Client: The target is a ferredoxin family protein from the FCB group, possibly just one domain of it: MDNKDCLDRSAQSSPKKRKKSVESIEIDGDLCKGCDICIEFCPVDVFQASNKLNRRGYYLPIVADMEKCPGCQLCELLCPELAIVITYAQKSDNTETK

The starting design is an 81-residue minibinder: SSEKRELAEKEIDKFADKLANMLRRLKDKEWADHIAERLDQIGEVLHDYYVDNYGVDEDDMDEIVDDFKDRIRDVVEEVLQ

Modelled complex:
Amino acid sequence: MDNKDCLDRSAQSSPKKRKKSVESIEIDGDLCKGCDICIEFCPVDVFQASNKLNRRGYYLPIVADMEKCPGCQLCELLCPELAIVITYAQKSDNTETK
Amino acid sequence: SSEKRELAEKEIDKFADKLANMLRRLKDKEWADHIAERLDQIGEVLHDYYVDNYGVDEDDMDEIVDDFKDRIRDVVEEVLQ
């Protein structure tokens, strides 16, 4: 059992598995049909509606606050058009991954 | 506690309602199949979100997420046929 502070409770503290931060979130405007699933399902409200139309007349979402994104991937997993790609930042050193 | 579990159950039920409604409304068999392929990952994301951010018990979340996945799997089957 790994102890972080010598006060480890045996039942509760699990280390977080999050090892990367998000570098970019891209929305493919040619694939997106403006269904708003990413807006509705994102738990931290990274996406917002916009006035930007794609070539088929759909209003595209925008990435309004990428800094809130924990990298959970729900938007990628749910998007019907597979229009969203998350890229994760590379860690240089001093990572908790290990 | 039972309060945190009840919160997570209600929120997961809302999530499931939205997803089921979207699957039925879009009637996109390709998307339904993609959801089924990713359902374990979606479940894991939801599990970890409520454990990490709301402190819900991991075993409770396992149960809640298992029920969620079963429900969505049934909806996917409806859409595919």

Where do they meet?

Consultant: The binder's first helix lies against target Ile37, Glu40, Phe41 and Leu74. Its second runs along target Leu74, Leu77 and Leu78 and reaches loop residues such as Pro43, Cys72 and Pro80. All the structures here come from a model, and the effects on binding are predicted from those structures rather than measured.

Client: What does Glu58Asp do in the binder?

Consultant: Glu58, in the third helix, has no stable contact with the target. By the model, the edited design is about as likely to bind as the start. Aspartate keeps the charge on a shorter side chain and finds no partner either.

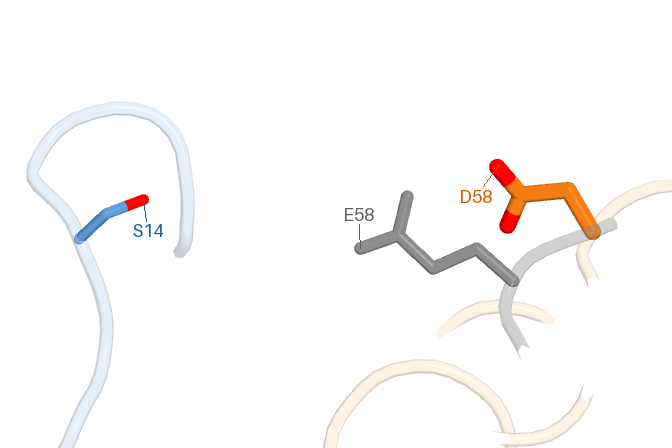
Glu58Asp near target Ser14, with the old side chain in gray, the new one in orange and target residues in blue. Dashes in these pictures mark polar contacts in a single prediction; some don't hold up in repeat predictions, and the text doesn't count them.

Client: And Glu58Leu, making that same free side chain hydrophobic?

Consultant: The predicted chance of binding again holds steady. Leucine makes no lasting contact, and binder Tyr49 loses its packing against target Pro43 at no evident cost. Position 58 seems too remote for its chemistry to matter.

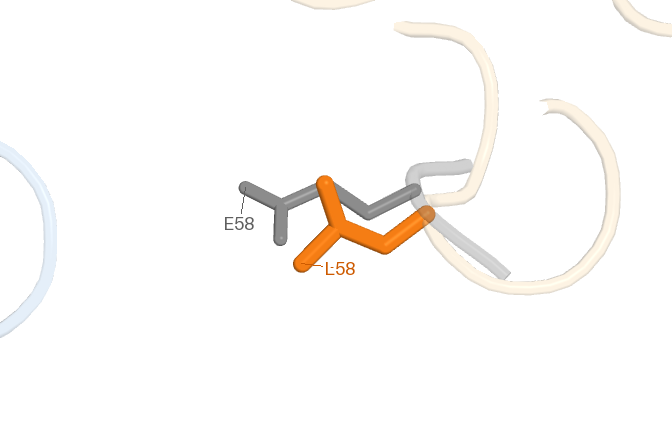
Glu58Leu, with the old binder laid onto the new pose and no target residue close enough to draw.

Client: What about Gln41Lys?

Consultant: Binder Gln41, in the second helix, rests against target Leu77. The model finds the design no more or less likely to bind, so the start remains the best design so far. Lysine rests on the same leucine, probably because both side chains offer a stretch of carbon below a polar tip.

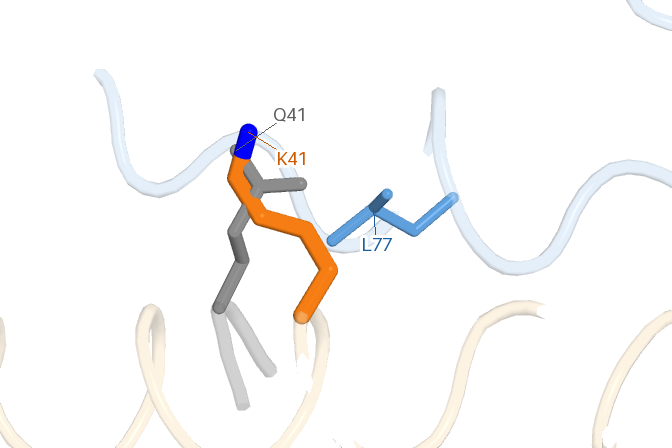
Gln41Lys beside target Leu77.

Client: One turn back along that helix, how does Arg38Gly fare?

Consultant: Binder Arg38 also lies against target Leu77. With glycine, the design is less likely to bind, by the model. That contact disappears, which plausibly leaves the leucine less covered, and glycine also tends to destabilize helices.

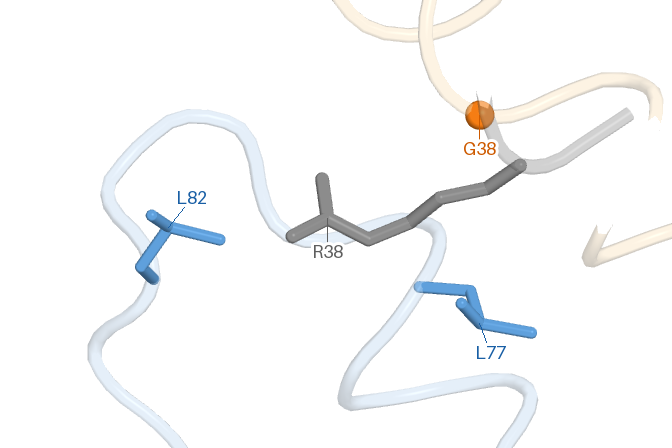
Arg38Gly with target Leu77 and Leu82.

Client: What happens with Asp52Glu?

Consultant: Asp52, in the binder's second helix, has no regular partner on the target. The edit leaves the predicted likelihood of binding about where it is. The longer glutamate does form a salt bridge with target Arg18, but an exposed charge pair may gain little over contact with water. The edit is not kept.

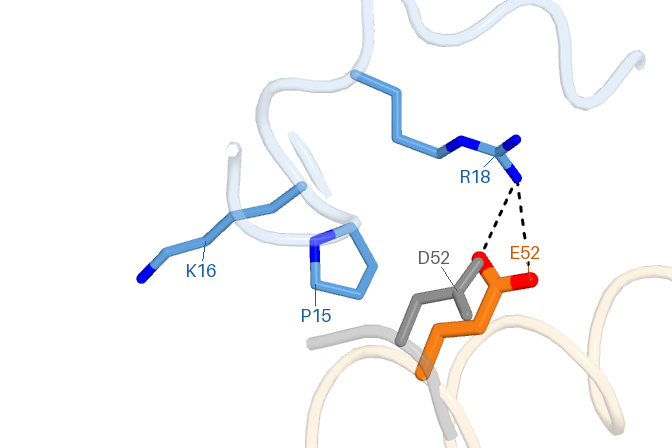
Asp52Glu with target Pro15, Lys16 and Arg18.

Client: And Phe15Tyr together with Lys18Arg?

Consultant: Both are in the binder's first helix. Phe15 packs against target Phe41 and Leu74, while Lys18 touches Phe41 and hydrogen-bonds to the backbone of target Glu40. The model rates this pair less likely to bind than the start.

The new arginine keeps the lysine's contacts, and binder Asp52 gains a salt bridge to the target's own Arg18. Tyr15 stays on Phe41 and hydrogen-bonds to its backbone, but leaves Leu74. The added polar bonds may not repay that lost hydrophobic contact, though neither edit is tested alone.

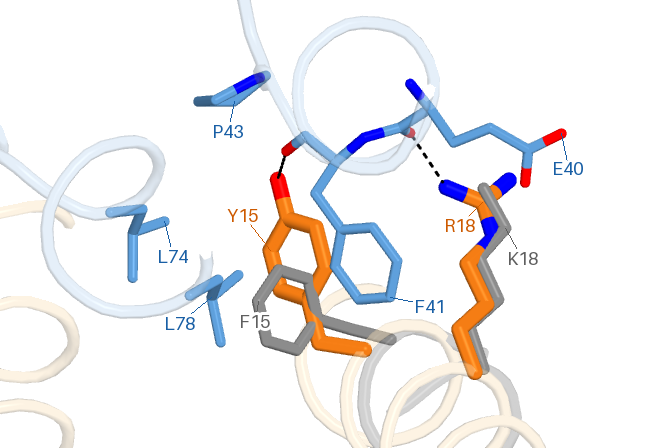
Phe15Tyr and Lys18Arg with target Glu40, Phe41, Pro43, Leu74 and Leu78.

Client: Further along the first helix, what does Met22Arg do?

Consultant: Binder Met22 sits against target Ile37. With arginine, the design is more likely to bind, by the model, and becomes the best design so far.

Arg22 still touches Ile37, and adds packing on target Phe41, a salt bridge with Glu40 and a hydrogen bond to the backbone of Cys35. Binder Lys18 now packs against Glu40 too. Arginine seems to suit this spot because its stem can cover hydrophobic surface while its charged tip reaches an acid and a backbone oxygen.

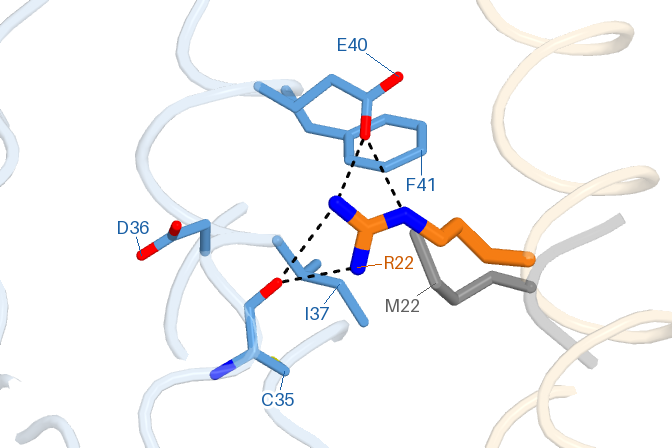
Met22Arg with target Cys35, Asp36, Ile37, Glu40 and Phe41.

Client: Building on that, what about Val45Ala with Tyr50Leu?

Consultant: In the binder's second helix, Val45 touches target Cys72 and Leu74, whereas Tyr50 has no steady hold on the target. The modelled design is far more likely to bind, so both edits join Arg22 in the best design so far.

Ala45 touches only Leu74, and Leu50 remains out of contact. Elsewhere, binder His34 gains a hydrogen bond to the backbone of target Cys79, and Arg22 comes off Phe41. Perhaps the smaller, helix-friendly alanine lets the helix settle better, or leucine improves the binder's own packing. The contacts do not fully explain so large a gain, and neither edit can be credited alone.

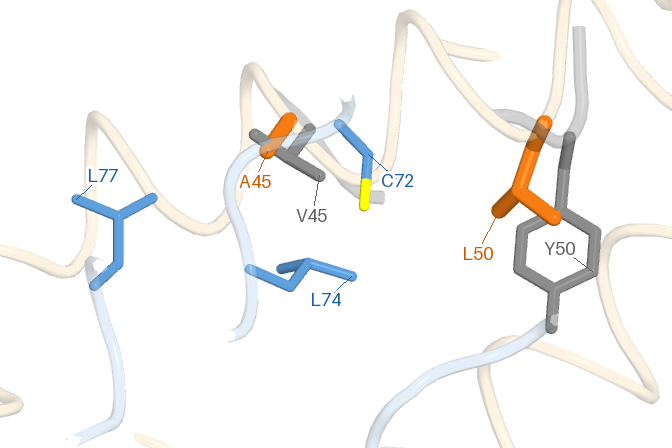
Val45Ala and Tyr50Leu with target Cys72, Leu74 and Leu77.

Client: How do Arg22Val and Tyr49Arg fare together?

Consultant: Binder Arg22 bonds to target Glu40 and the Cys35 backbone, and Tyr49, in the second helix, now packs against target Pro43 and Val44. Binding becomes far less likely, by the model.

Val22 touches Phe41 but cannot make either polar bond, and Arg49 keeps only Pro43. Binder Lys18 loses its packing on Glu40, although Phe15 picks up target Leu78. Weakening two separate parts of the interface at once probably accounts for the drop.

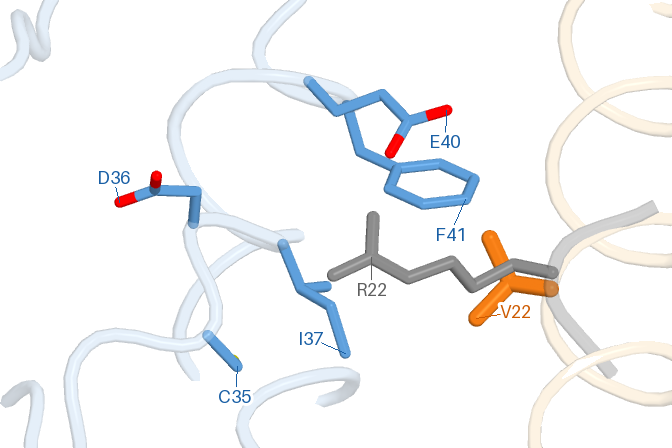
Arg22Val with target Cys35, Asp36, Ile37, Glu40 and Phe41.

Client: What does Arg38Trp do?

Consultant: It replaces the binder arginine lying on target Leu77 with a broad ring. The model makes this less likely to bind than the best design so far. Tryptophan still touches Leu77, but nearby binder His34 loses both its bond to the Cys79 backbone and its packing on target Leu82. The rigid ring may disturb a neighbor that the flexible arginine accommodates.

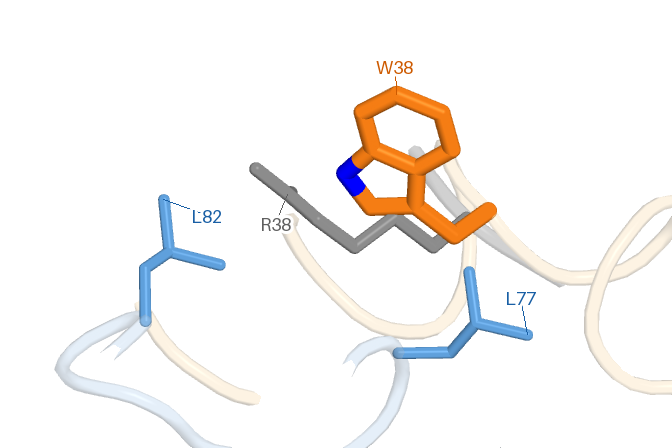
Arg38Trp with target Leu77 and Leu82.

Client: And Asp57Glu?

Consultant: Asp57 sits in a binder loop without a steady target contact. The design comes out about equally likely to bind in the prediction. Glutamate is just as unengaged, so the extra length appears to offer nothing, and Asp57 stays.

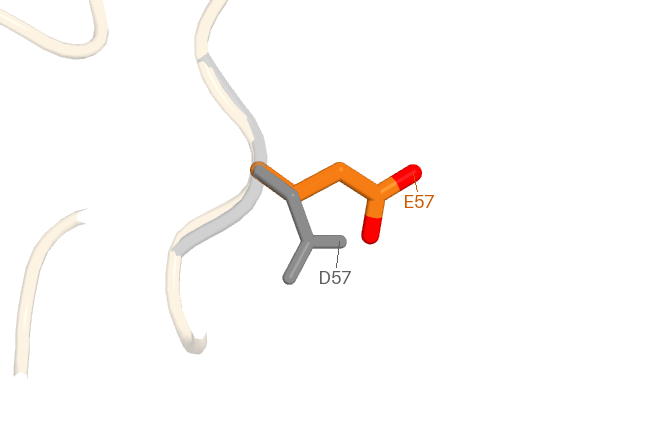
Asp57Glu, with the old binder laid onto the new pose and no target residue within drawing range.

Client: What about Arg22Met combined with Tyr49Trp?

Consultant: These replace the binder's link to target Cys35 and Glu40, and its ring on target Pro43 and Val44. By the model, the result is less likely to bind.

Trp49 keeps both contacts and adds target Pro70. Met22 packs against Ile37 and Phe41, but the polar bonds are gone, as is Lys18's packing on Glu40. Since the earlier single edit favors arginine over methionine, position 22 is the likelier cause, though tryptophan's own effect is unresolved.

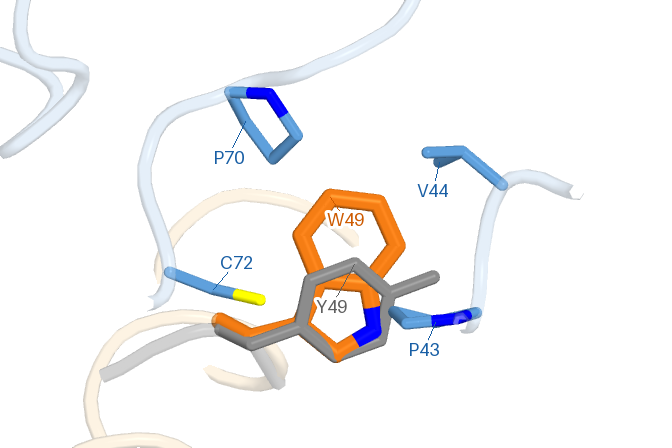
Tyr49Trp with target Pro43, Val44, Pro70 and Cys72.

Client: How does Leu46Ala turn out?

Consultant: In the best design so far, Leu46 of the second helix packs against target Leu74. Shortening it leaves the design less likely to bind, the model predicts. Alanine only grazes Leu74. Binder Phe15 and Ile42 gain contact with target Leu78, but that apparently does not make up for the missing hydrophobic bulk.

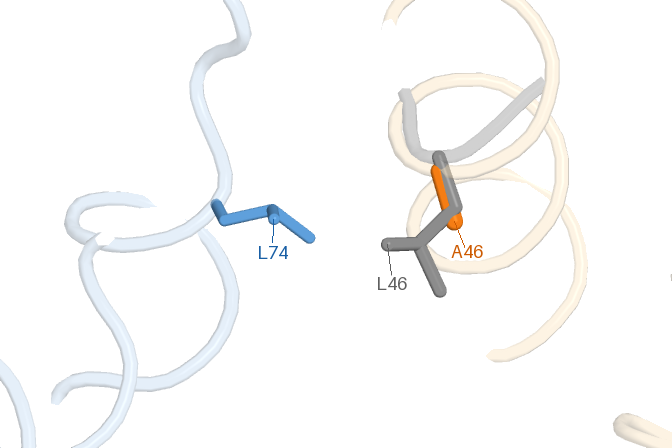
Leu46Ala beside target Leu74.

Client: And Lys18Phe with Arg22Gly?

Consultant: Binder Lys18 packs against target Glu40 and Phe41 and bonds to the Glu40 backbone, while Arg22 bonds to Glu40 and Cys35. This design is far less likely to bind, by the model.

Phe18 keeps the packing without the hydrogen bond, and Gly22 loses touch with the target. The binder shifts position: Leu19 and Ile42 meet target Leu78, while His34 loses its bond to Cys79 and Tyr49 leaves Val44. The two basic residues may together hold the first helix in register, and glycine may also loosen it.

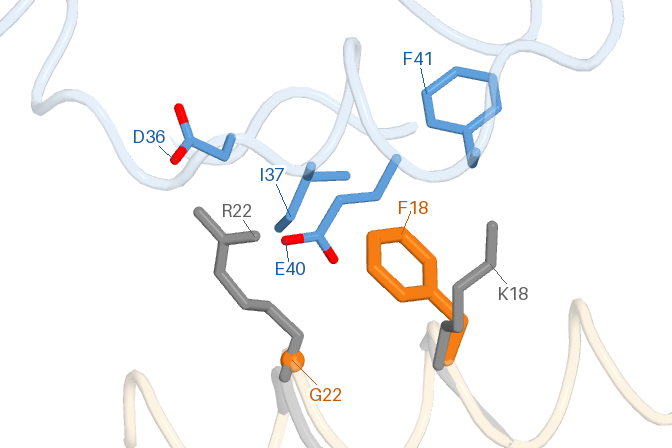
Lys18Phe and Arg22Gly with target Asp36, Ile37, Glu40 and Phe41, the old binder laid onto the new pose.

Client: What comes of Arg38Asn with Leu46Phe?

Consultant: Binder Arg38 covers target Leu77, and Leu46 covers target Leu74. The model judges the pair less likely to bind. Both replacements keep those partners, and binder Tyr49 slips off target Val44, so the contacts explain little. Asparagine is short and a poor helix former, and phenylalanine may fit awkwardly, but this trial cannot separate them.

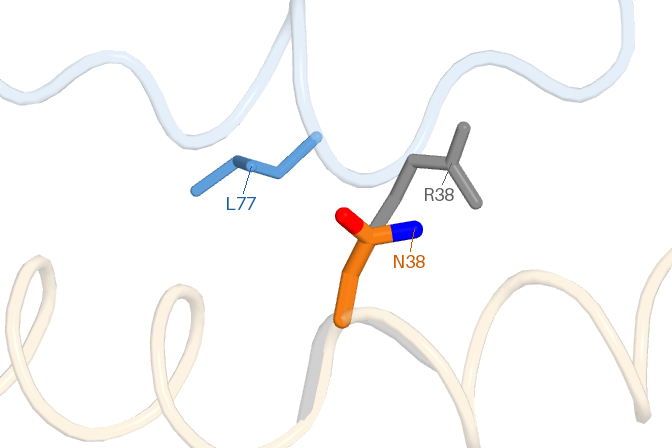
Arg38Asn beside target Leu77, with the old binder laid onto the new pose.

Client: What does Tyr49Phe do on its own?

Consultant: It removes the hydroxyl from the binder ring resting on target Pro43 and Val44. Binding is predicted to be about as likely as before, and tyrosine stays. Phe49 retains both contacts and adds target Pro70, which suggests the ring does the packing and the hydroxyl is dispensable.

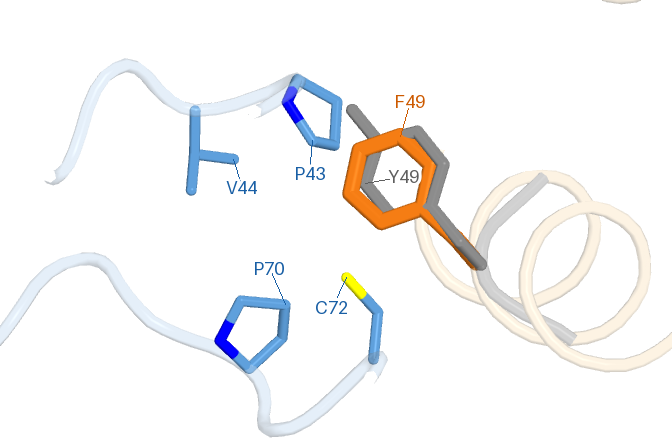
Tyr49Phe with target Pro43, Val44, Pro70 and Cys72.

Client: And Leu46Met?

Consultant: This again changes the binder leucine against target Leu74. The model sees no real difference in the chance of binding. Methionine keeps that contact, though binder Tyr49 loses target Val44. A flexible hydrophobic side chain of similar size seems to fill the space adequately.

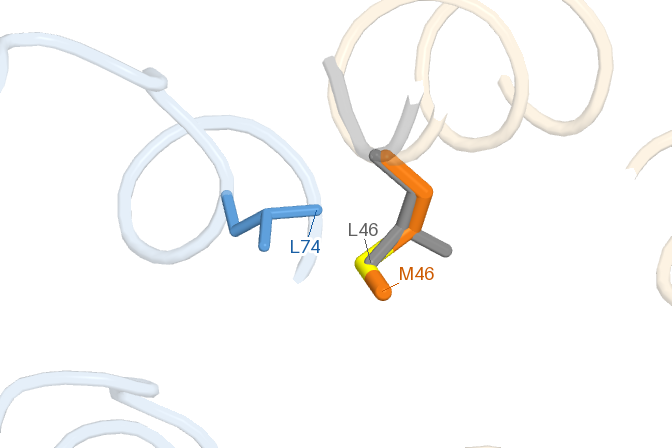
Leu46Met beside target Leu74.

Client: Which design is best overall?

Consultant: The one carrying Met22Arg, Val45Ala and Tyr50Leu. By the model, it is far more likely to bind than the start, and its interface is predicted with confidence. Its sequence is: SSEKRELAEKEIDKFADKLANRLRRLKDKEWADHIAERLDQIGEALHDYLVDNYGVDEDDMDEIVDDFKDRIRDVVEEVLQ

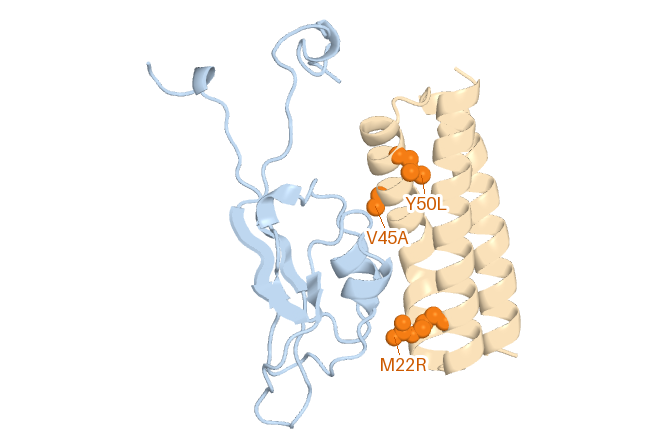
The whole final complex, with the target in pale blue, the binder in pale orange and the side chains that differ from the start as orange spheres.

Client: So what does this target want from a binder?

Consultant: The predictions favor hydrophobic cover with a few well-placed polar bonds. Binder Phe15, Leu19, Trp31, Ile35 and Ile42 cover target Ile37, Phe41, Leu74, Leu77 and Leu78, though most of these binder positions go untested. Target Leu74 suits leucine or methionine at binder position 46, with alanine at 45 favored in combination with Leu50. Along target Leu77, arginine is preferred at 38, and glutamine or lysine serves at 41. Tyrosine or phenylalanine at 49 covers target Pro43 and Val44.

For polar bonds, the model favors binder Arg22 reaching target Glu40 and the Cys35 backbone, supported by Lys18, with His34 bonding to the backbone of target Leu77 and Cys79. The predictions argue against giving up Arg22, putting glycine or tryptophan at 38, or shrinking 46 to alanine. They show no benefit from the edits tried at 52, 57 and 58, even where one adds a salt bridge.